The target was a MoaD/ThiS family protein from a Candidatus Bathyarchaeota archaeon.

Target sequence: MDKYCKHFIVVKFMAILRRTALRPIILFDINEIKLKDLIKIIVLMSNQEFNKRFVFNNLLSSDILVFINGVEIGVLNGLDTILKQGDEVIFLPVVHGGGRSYLIPL

Starting nanobody, numbered sequentially along the chain: QVQLVESGGGLVQAGDSLRLACAASGINLRGFDVGWFRQAPGKEREYIARITLIGGTTYYADSVKGRYTISRDNAKNTAYLQMNSLKPEDTANYYCAADVIVSTREGTREYDYWGQGTQVTVSS

Computed backbone of the complex, before any changes:
Amino acid sequence: MDKYCKHFIVVKFMAILRRTALRPIILFDINEIKLKDLIKIIVLMSNQEFNKRFVFNNLLSSDILVFINGVEIGVLNGLDTILKQGDEVIFLPVVHGGGRSYLIPL
Amino acid sequence: QVQLVESGGGLVQAGDSLRLACAASGINLRGFDVGWFRQAPGKEREYIARITLIGGTTYYADSVKGRYTISRDNAKNTAYLQMNSLKPEDTANYYCAADVIVSTREGTREYDYWGQGTQVTVSS
Repeated sequence: MDKYCKHFIVVKFMAILRRTALRPIILFDINEIKLKDLIKIIVLMSNQEFNKRFVFNNLLSSDILVFINGVEIGVLNGLDTILKQGDEVIFLPVVHGGGRSYLIPL
Repeated sequence: QVQLVESGGGLVQAGDSLRLACAASGINLRGFDVGWFRQAPGKEREYIARITLIGGTTYYADSVKGRYTISRDNAKNTAYLQMNSLKPEDTANYYCAADVIVSTREGTREYDYWGQGTQVTVSS
């Protein structure tokens, strides 16, 4: 029997999102879900300050990058991408005017 | 400083109803799955009920199914356990708990935040 290293969909928030999130990391025990439906759950559980940055018109703000297992969703199925147990999802807001090198972990 | 505080326990007669409340501070319960547990003297803690964030799905242990109802009021940051048709074997200390893991299914894993409990005693 293989040991599972990850049994959850793991969501991480970066930069400004991390500061306003109820939790910097969320573990979801969900077998399978579309990214857009997971985003709706995140909105439901989050405070107003977080959601002002996170969503616009009930859709993810266009200036937030999303990586699934290190792959940006534009190369996948966008917001319709299917997440499964063991997937890691990173939400990274883009800082306009500061350029792309603003990403702190670099 | 996360606190879960149960209330509404007491002494009741068999057949009575009782509503327990679990008031949270330091967290917003809307971001958590919530569970209720009980422990009778000399017994292991028993899972009773769970309400999930996703879909508000409710789950119940067989021992209480049909008699107990779990609910939550996110505006009051409070979860509830409505207990009907109480029996002497329902006598226990009742605990609420919050799970940082958000699930679509009934989980039996250890919860991260626990209340200190409220005593329910059901006389015959």

All structures and binding outcomes were computed, and none came from measurement.

## Trial 1

G31L replaced a CDR1 glycine whose backbone hydrogen-bonded to target Arg23. The substitution was predicted to diminish binding against the starting design, which remained the reference. The variant could not be placed reliably, perhaps because this position needs glycine's small size or backbone freedom.

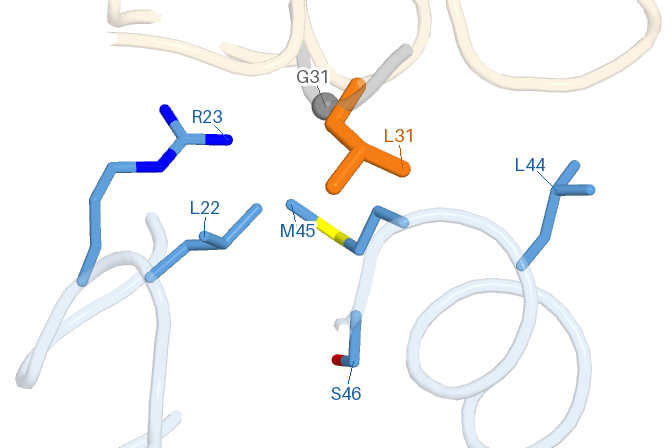
G31L laid onto the earlier pose near target Leu22 and Arg23, with the old side chain gray, the new one orange and target residues blue. In every panel, a dashed line is a polar contact in that particular model; the text follows the consensus of the predictions, so the two can differ.

## Trial 2

G31D, V100D and I101F were combined. Binder Gly31 and Val100 had made backbone hydrogen bonds to target Arg23, while Ile101 lay against target Phe8, Leu27 and Asp29. Predicted binding diminished sharply, and no dependable pose emerged. Added charge or aromatic bulk may have disturbed the fit, but the effects could not be separated.

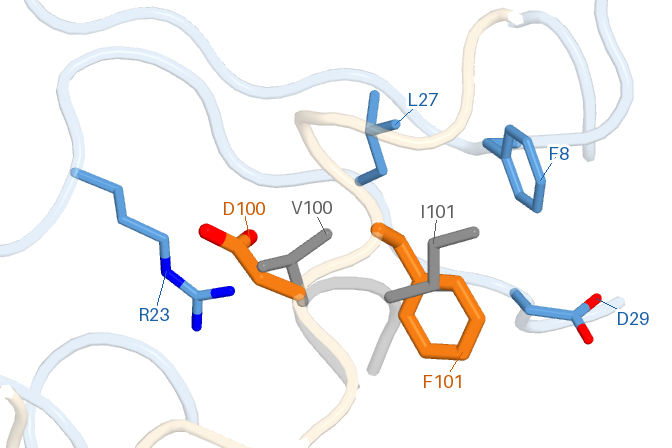
I101F and V100D laid onto the earlier pose, with target Phe8, Arg23, Leu27 and Asp29.

## Trial 3

I54V, D99G and R105P altered CDR2 and CDR3. Binder Ile54 had contacted target Ile30 and Ile41, Asp99 had grazed target Arg23, and Arg105 had formed a salt bridge with target Asp29. Together they were predicted to diminish binding. The pose was uncertain, though a shorter hydrophobic side chain and a lost charge pair were plausible costs.

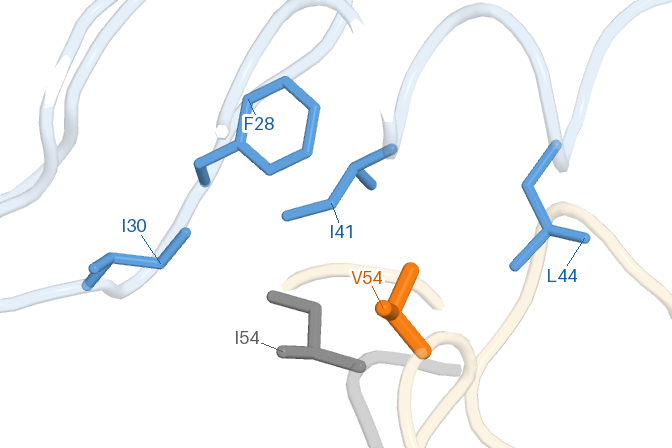
I54V laid onto the earlier pose, with target Phe28, Ile30, Ile41 and Leu44.

## Trial 4

V102F enlarged a CDR3 valine that paired its backbone with target Leu27 and Asp29 and rested against target Phe28. Diminished binding was predicted, with no trustworthy placement. The ring may have been too large to let the backbones meet.

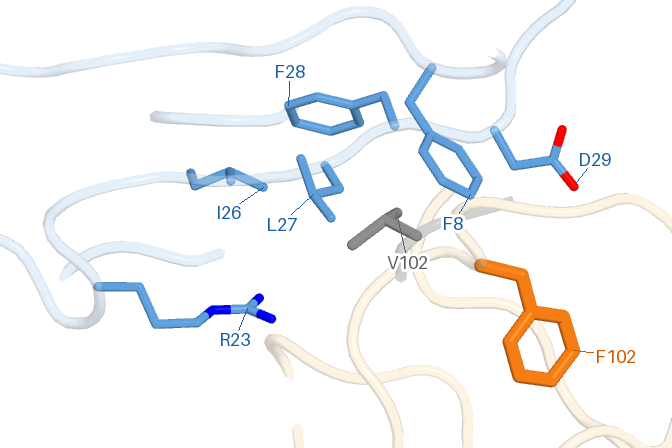
V102F laid onto the earlier pose, with target Ile26, Leu27, Phe28 and Asp29.

## Trial 5

F32W changed the CDR1 phenylalanine lying against target Arg23. It was predicted to diminish binding. The complex was poorly defined, so crowding by the larger indole was only a tentative explanation.

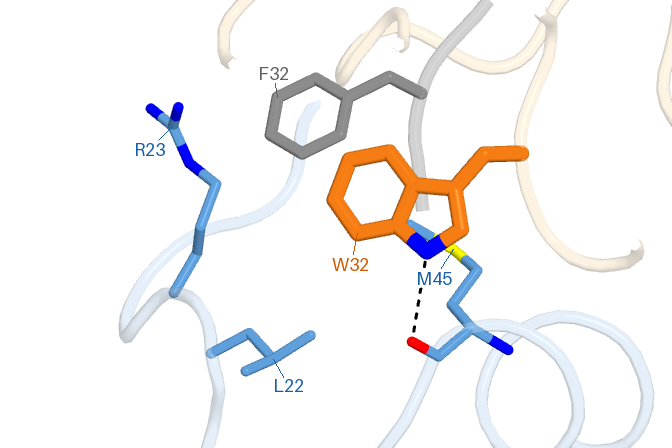
F32W with target Leu22, Arg23 and Met45.

## Trial 6

N28S, F32Y and D99E were introduced together. Binder Asn28 had brushed target Leu22, while Phe32 and, more lightly, Asp99 had touched target Arg23. Predicted binding diminished, and the pose was unresolved. Tyrosine, like tryptophan, added bulk at position 32, but either accompanying substitution could have been responsible.

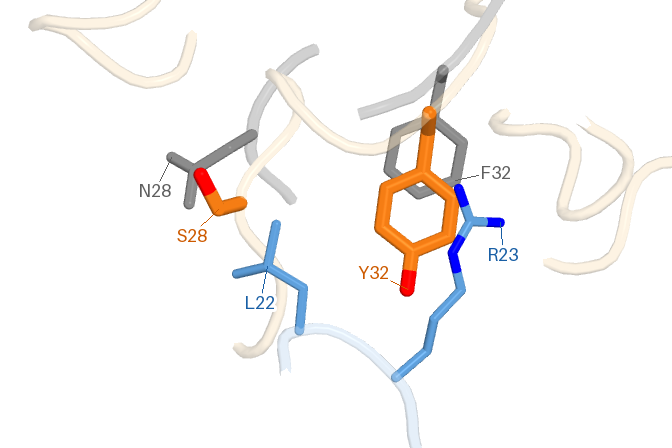
F32Y and N28S with target Leu22 and Arg23.

## Trial 7

T104D replaced a CDR3 threonine that shared a backbone hydrogen bond with target Asp29 and contacted target Ile30. The substitution was predicted to boost binding greatly, and the variant became the reference.

Binder Asp104 kept the Ile30 contact but lost the backbone bond, and binder Ser103 disengaged from Asp29. Elsewhere, binder Arg30 gained contact with target Met45, Asp99 formed a salt bridge with target Lys3, and Val100 reached target Tyr4. The local contacts did not explain the gain, which may have come from a repositioned loop.

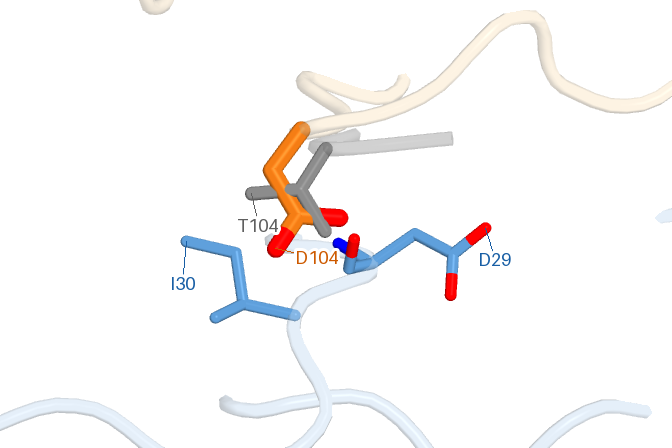
T104D with target Asp29 and Ile30.

## Trial 8

V100T added a hydroxyl where binder Val100 touched target Tyr4 and made a backbone bond to target Arg23. Predicted binding was essentially unchanged, and the reference was kept. Thr100 retained the bond and leaned against Arg23 instead of Tyr4. Binder Asp99 and Ile101 lost their hold on target Lys3, and Ile101 also left Tyr4, suggesting that these contacts were dispensable or compensated.

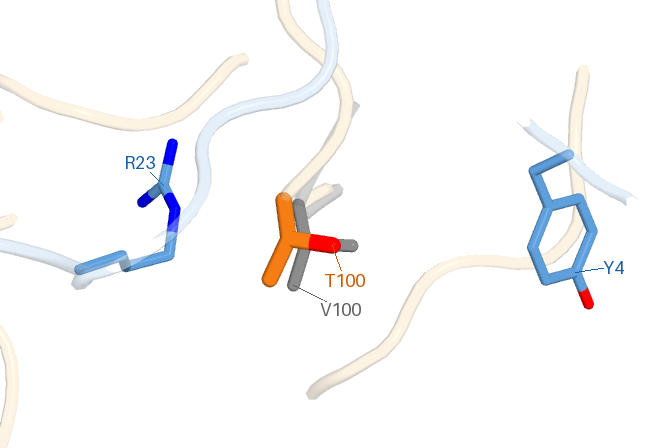
V100T with target Tyr4 and Arg23.

## Trial 9

I101T, D104E and E110D all fell in CDR3. Binder Ile101 had contacted target Lys3, Tyr4, Phe8, Leu27 and Asp29, Asp104 had touched target Ile30, and Glu110 had hydrogen-bonded to Lys3. The set was predicted to diminish binding severely and gave no reliable complex. A polar residue may have suited the Phe8 and Leu27 surface poorly, although the resized acidic side chains could also have contributed.

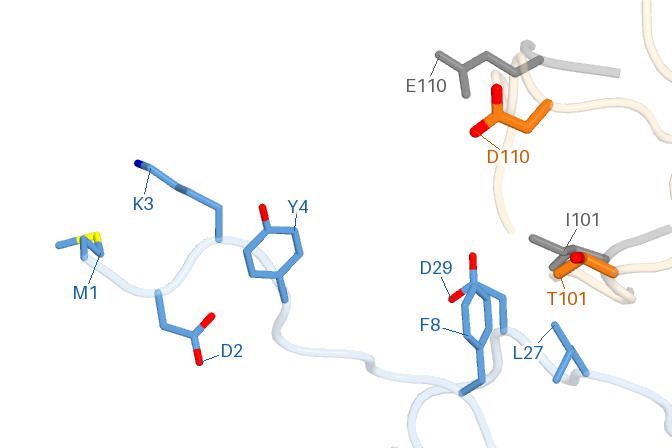
I101T and E110D with target Lys3, Tyr4, Phe8, Leu27 and Asp29.

## Trial 10

R109G removed a CDR3 side chain that had no persistent target contact. The prediction showed no appreciable change in binding, so the reference stood. Gly109 also stayed clear of the target. Binder Val100 left target Tyr4 and Glu110 lost its bond to the target Lys3 backbone, apparently at little cost.

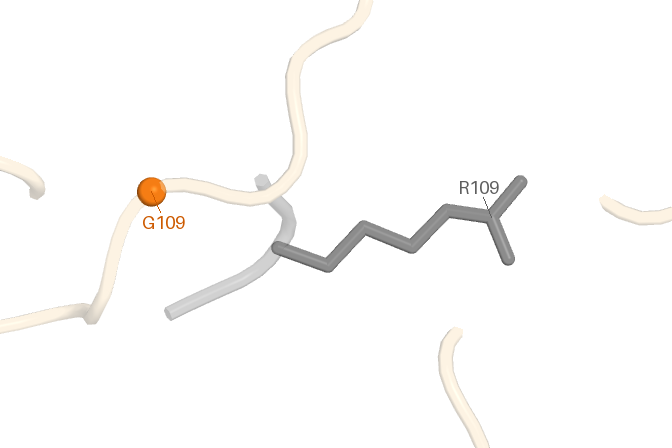
R109G, with the old binder laid onto the new pose and no target residue close enough to draw.

## Trial 11

E110G removed the binder glutamate that lay against target Lys3 and hydrogen-bonded to it through both backbone and side chain. Binding was predicted to diminish. Gly110 kept only the backbone bond, and binder Val100 and Ile101 lost target Tyr4. Binder Arg105 no longer sat near the like charge of target Lys6, but any relief was probably outweighed by the missing side chain or a looser loop.

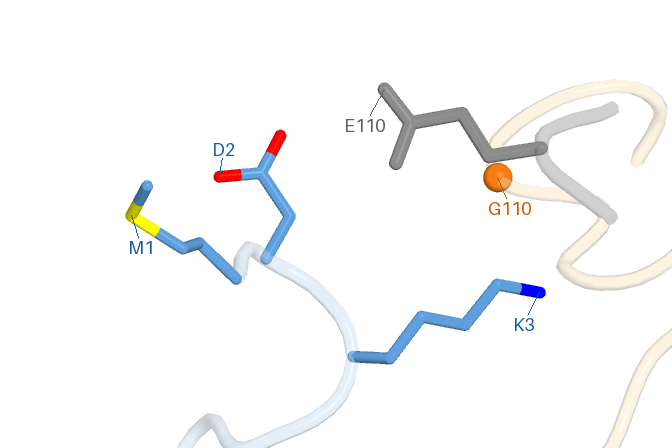
E110G with target Met1, Asp2 and Lys3.

## Trial 12

N28F, V100I and E110P were combined. Binder Asn28 had contacted target Leu22, Val100 had engaged target Tyr4 and Arg23, and Glu110 had held target Lys3. Predicted binding was greatly diminished.

Phe28 of the binder still touched Leu22, and Ile100 kept only the Arg23 bond. Pro110 made no lasting contact, Asp99 and Ile101 released Lys3, and Ile101 left Tyr4. Proline lacks a backbone hydrogen-bond donor and may have distorted the loop, though its effect was not isolated.

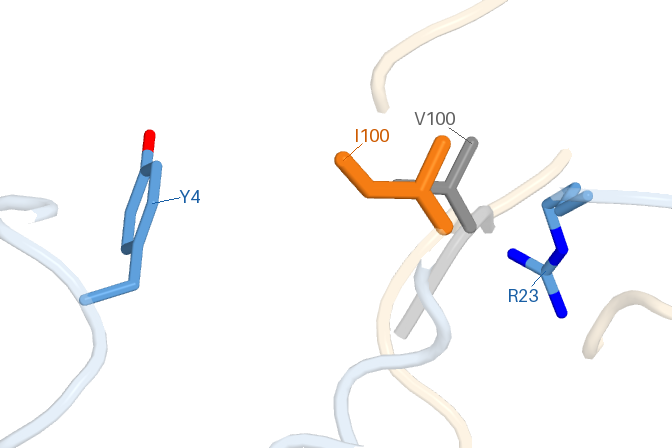
V100I with target Tyr4 and Arg23.

## Trial 13

L53W, I101S and V102I were made together. Binder Leu53 had rested on target Met45, Ile101 on the patch around target Phe8 and Leu27, and Val102 on target Phe28 while pairing backbones with Leu27 and Asp29. They were predicted to diminish binding substantially, leaving no credible pose. Polarity at position 101 was again a possible cause, as was extra bulk at 53 or 102.

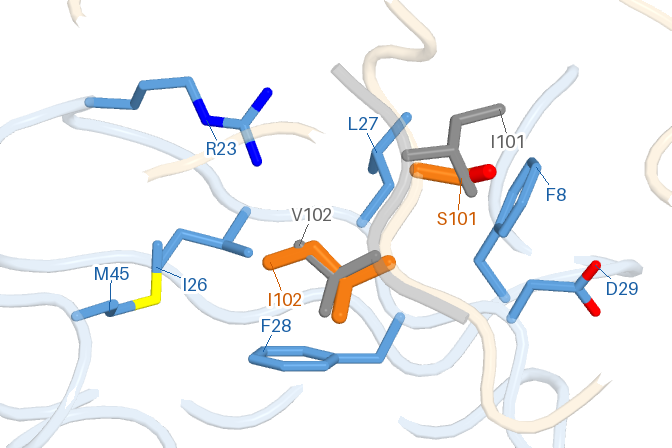
V102I and I101S with target Phe8, Leu27, Phe28 and Asp29.

## Trial 14

F32M, L53V and I101V changed binder residues that contacted, respectively, target Arg23, Met45 and the patch around Phe8 and Leu27. The combination was predicted to boost binding and became the reference.

Met32 kept the Arg23 contact, Val53 only skimmed Met45, and Val101 retained its partners except target Tyr4, which Val100 also left. Binder Arg30 gained a hydrogen bond to the target Leu44 backbone, and Asp104 formed the backbone bond with target Asp29. Slimmer, still hydrophobic side chains may have allowed closer seating, but no single substitution could be credited.

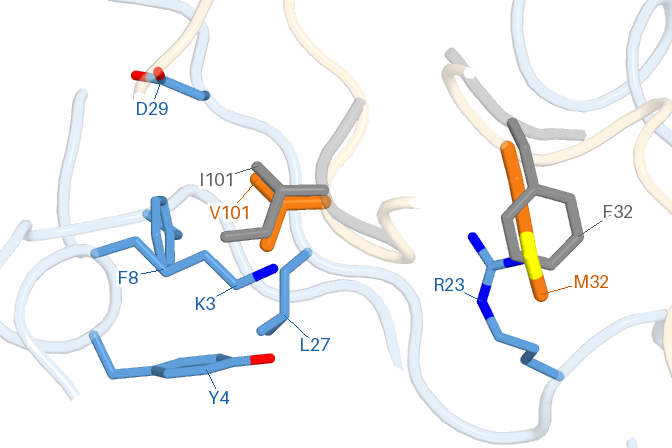
I101V and F32M with target Phe8, Arg23, Leu27 and Asp29.

## Trial 15

V102A shortened the binder valine that touched target Phe28 and paired with the Leu27 and Asp29 backbones. Binding was predicted to diminish steeply. Ala102 retained those contacts, but binder Asp104 lost its backbone bond to Asp29. Since phenylalanine had also fared poorly, valine probably filled the space well enough to steady the loop without crowding it.

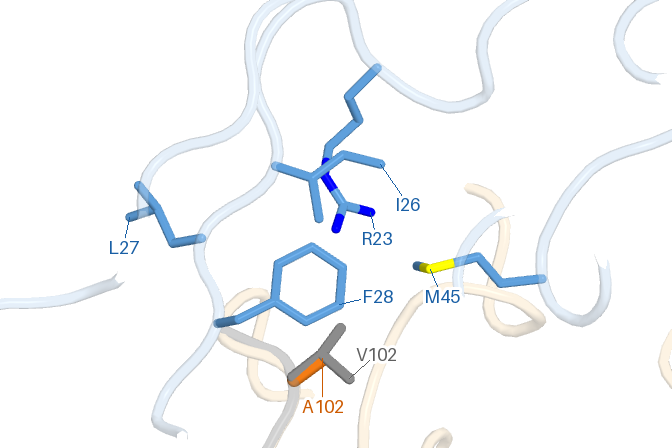
V102A with target Ile26, Leu27 and Phe28.

## Trial 16

T52L replaced a CDR2 threonine with no sustained target contact. It was predicted to boost binding, and the variant became the reference. Leu52 did not engage the target either, but binder Arg30 gained a hydrogen bond to the target Met45 backbone. The benefit was probably indirect, perhaps through packing between the binder's loops.

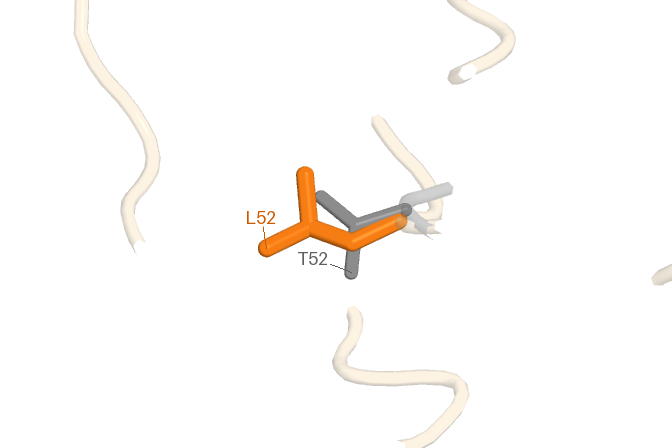
T52L, with no target residue close enough to draw.

## What the predictions favored

The best design carried F32M, T52L, L53V, I101V and T104D. It had a confidently modelled interface and was predicted to bind far better than the start.

Final sequence: QVQLVESGGGLVQAGDSLRLACAASGINLRGMDVGWFRQAPGKEREYIARILVIGGTTYYADSVKGRYTISRDNAKNTAYLQMNSLKPEDTANYYCAADVVVSDREGTREYDYWGQGTQVTVSS

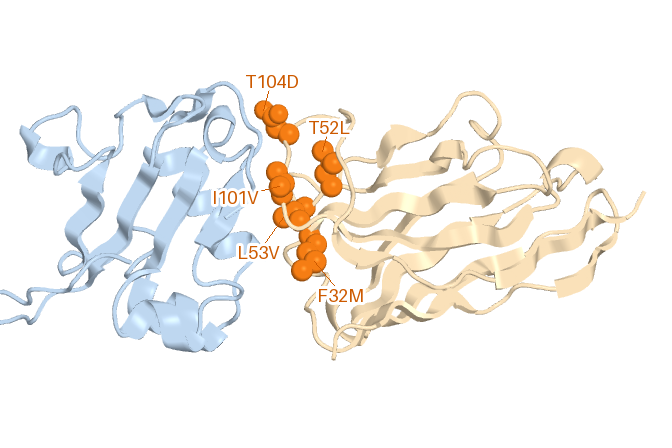
The final complex, with the target pale blue, the binder pale orange and side chains that differ from the start as orange spheres.

The predictions favored a CDR3 that paired its backbone with target Leu27 and Asp29. Binder position 102 did best with valine against target Phe28, and 101 with a branched hydrophobic residue against Phe8 and Leu27. Aspartate was preferred over threonine at 104, while binder Arg105 and Arg109 formed salt bridges with target Asp29, although Arg109 had earlier proved dispensable.

Around this core, the backbones of binder Gly31 and Val100 held target Arg23, and binder Arg30 bonded to the target Leu44 and Met45 backbones. Binder Val53 and Ile54 supplied hydrophobic contact with target Met45, Ile30 and Ile41, with leucine favored at neighboring position 52.

The predictions argued against leucine at binder position 31, tryptophan at 32, alanine or phenylalanine at 102, and glycine at 110. Polar residues at 101 and proline in CDR3 also looked unfavorable, but were tested only in combinations.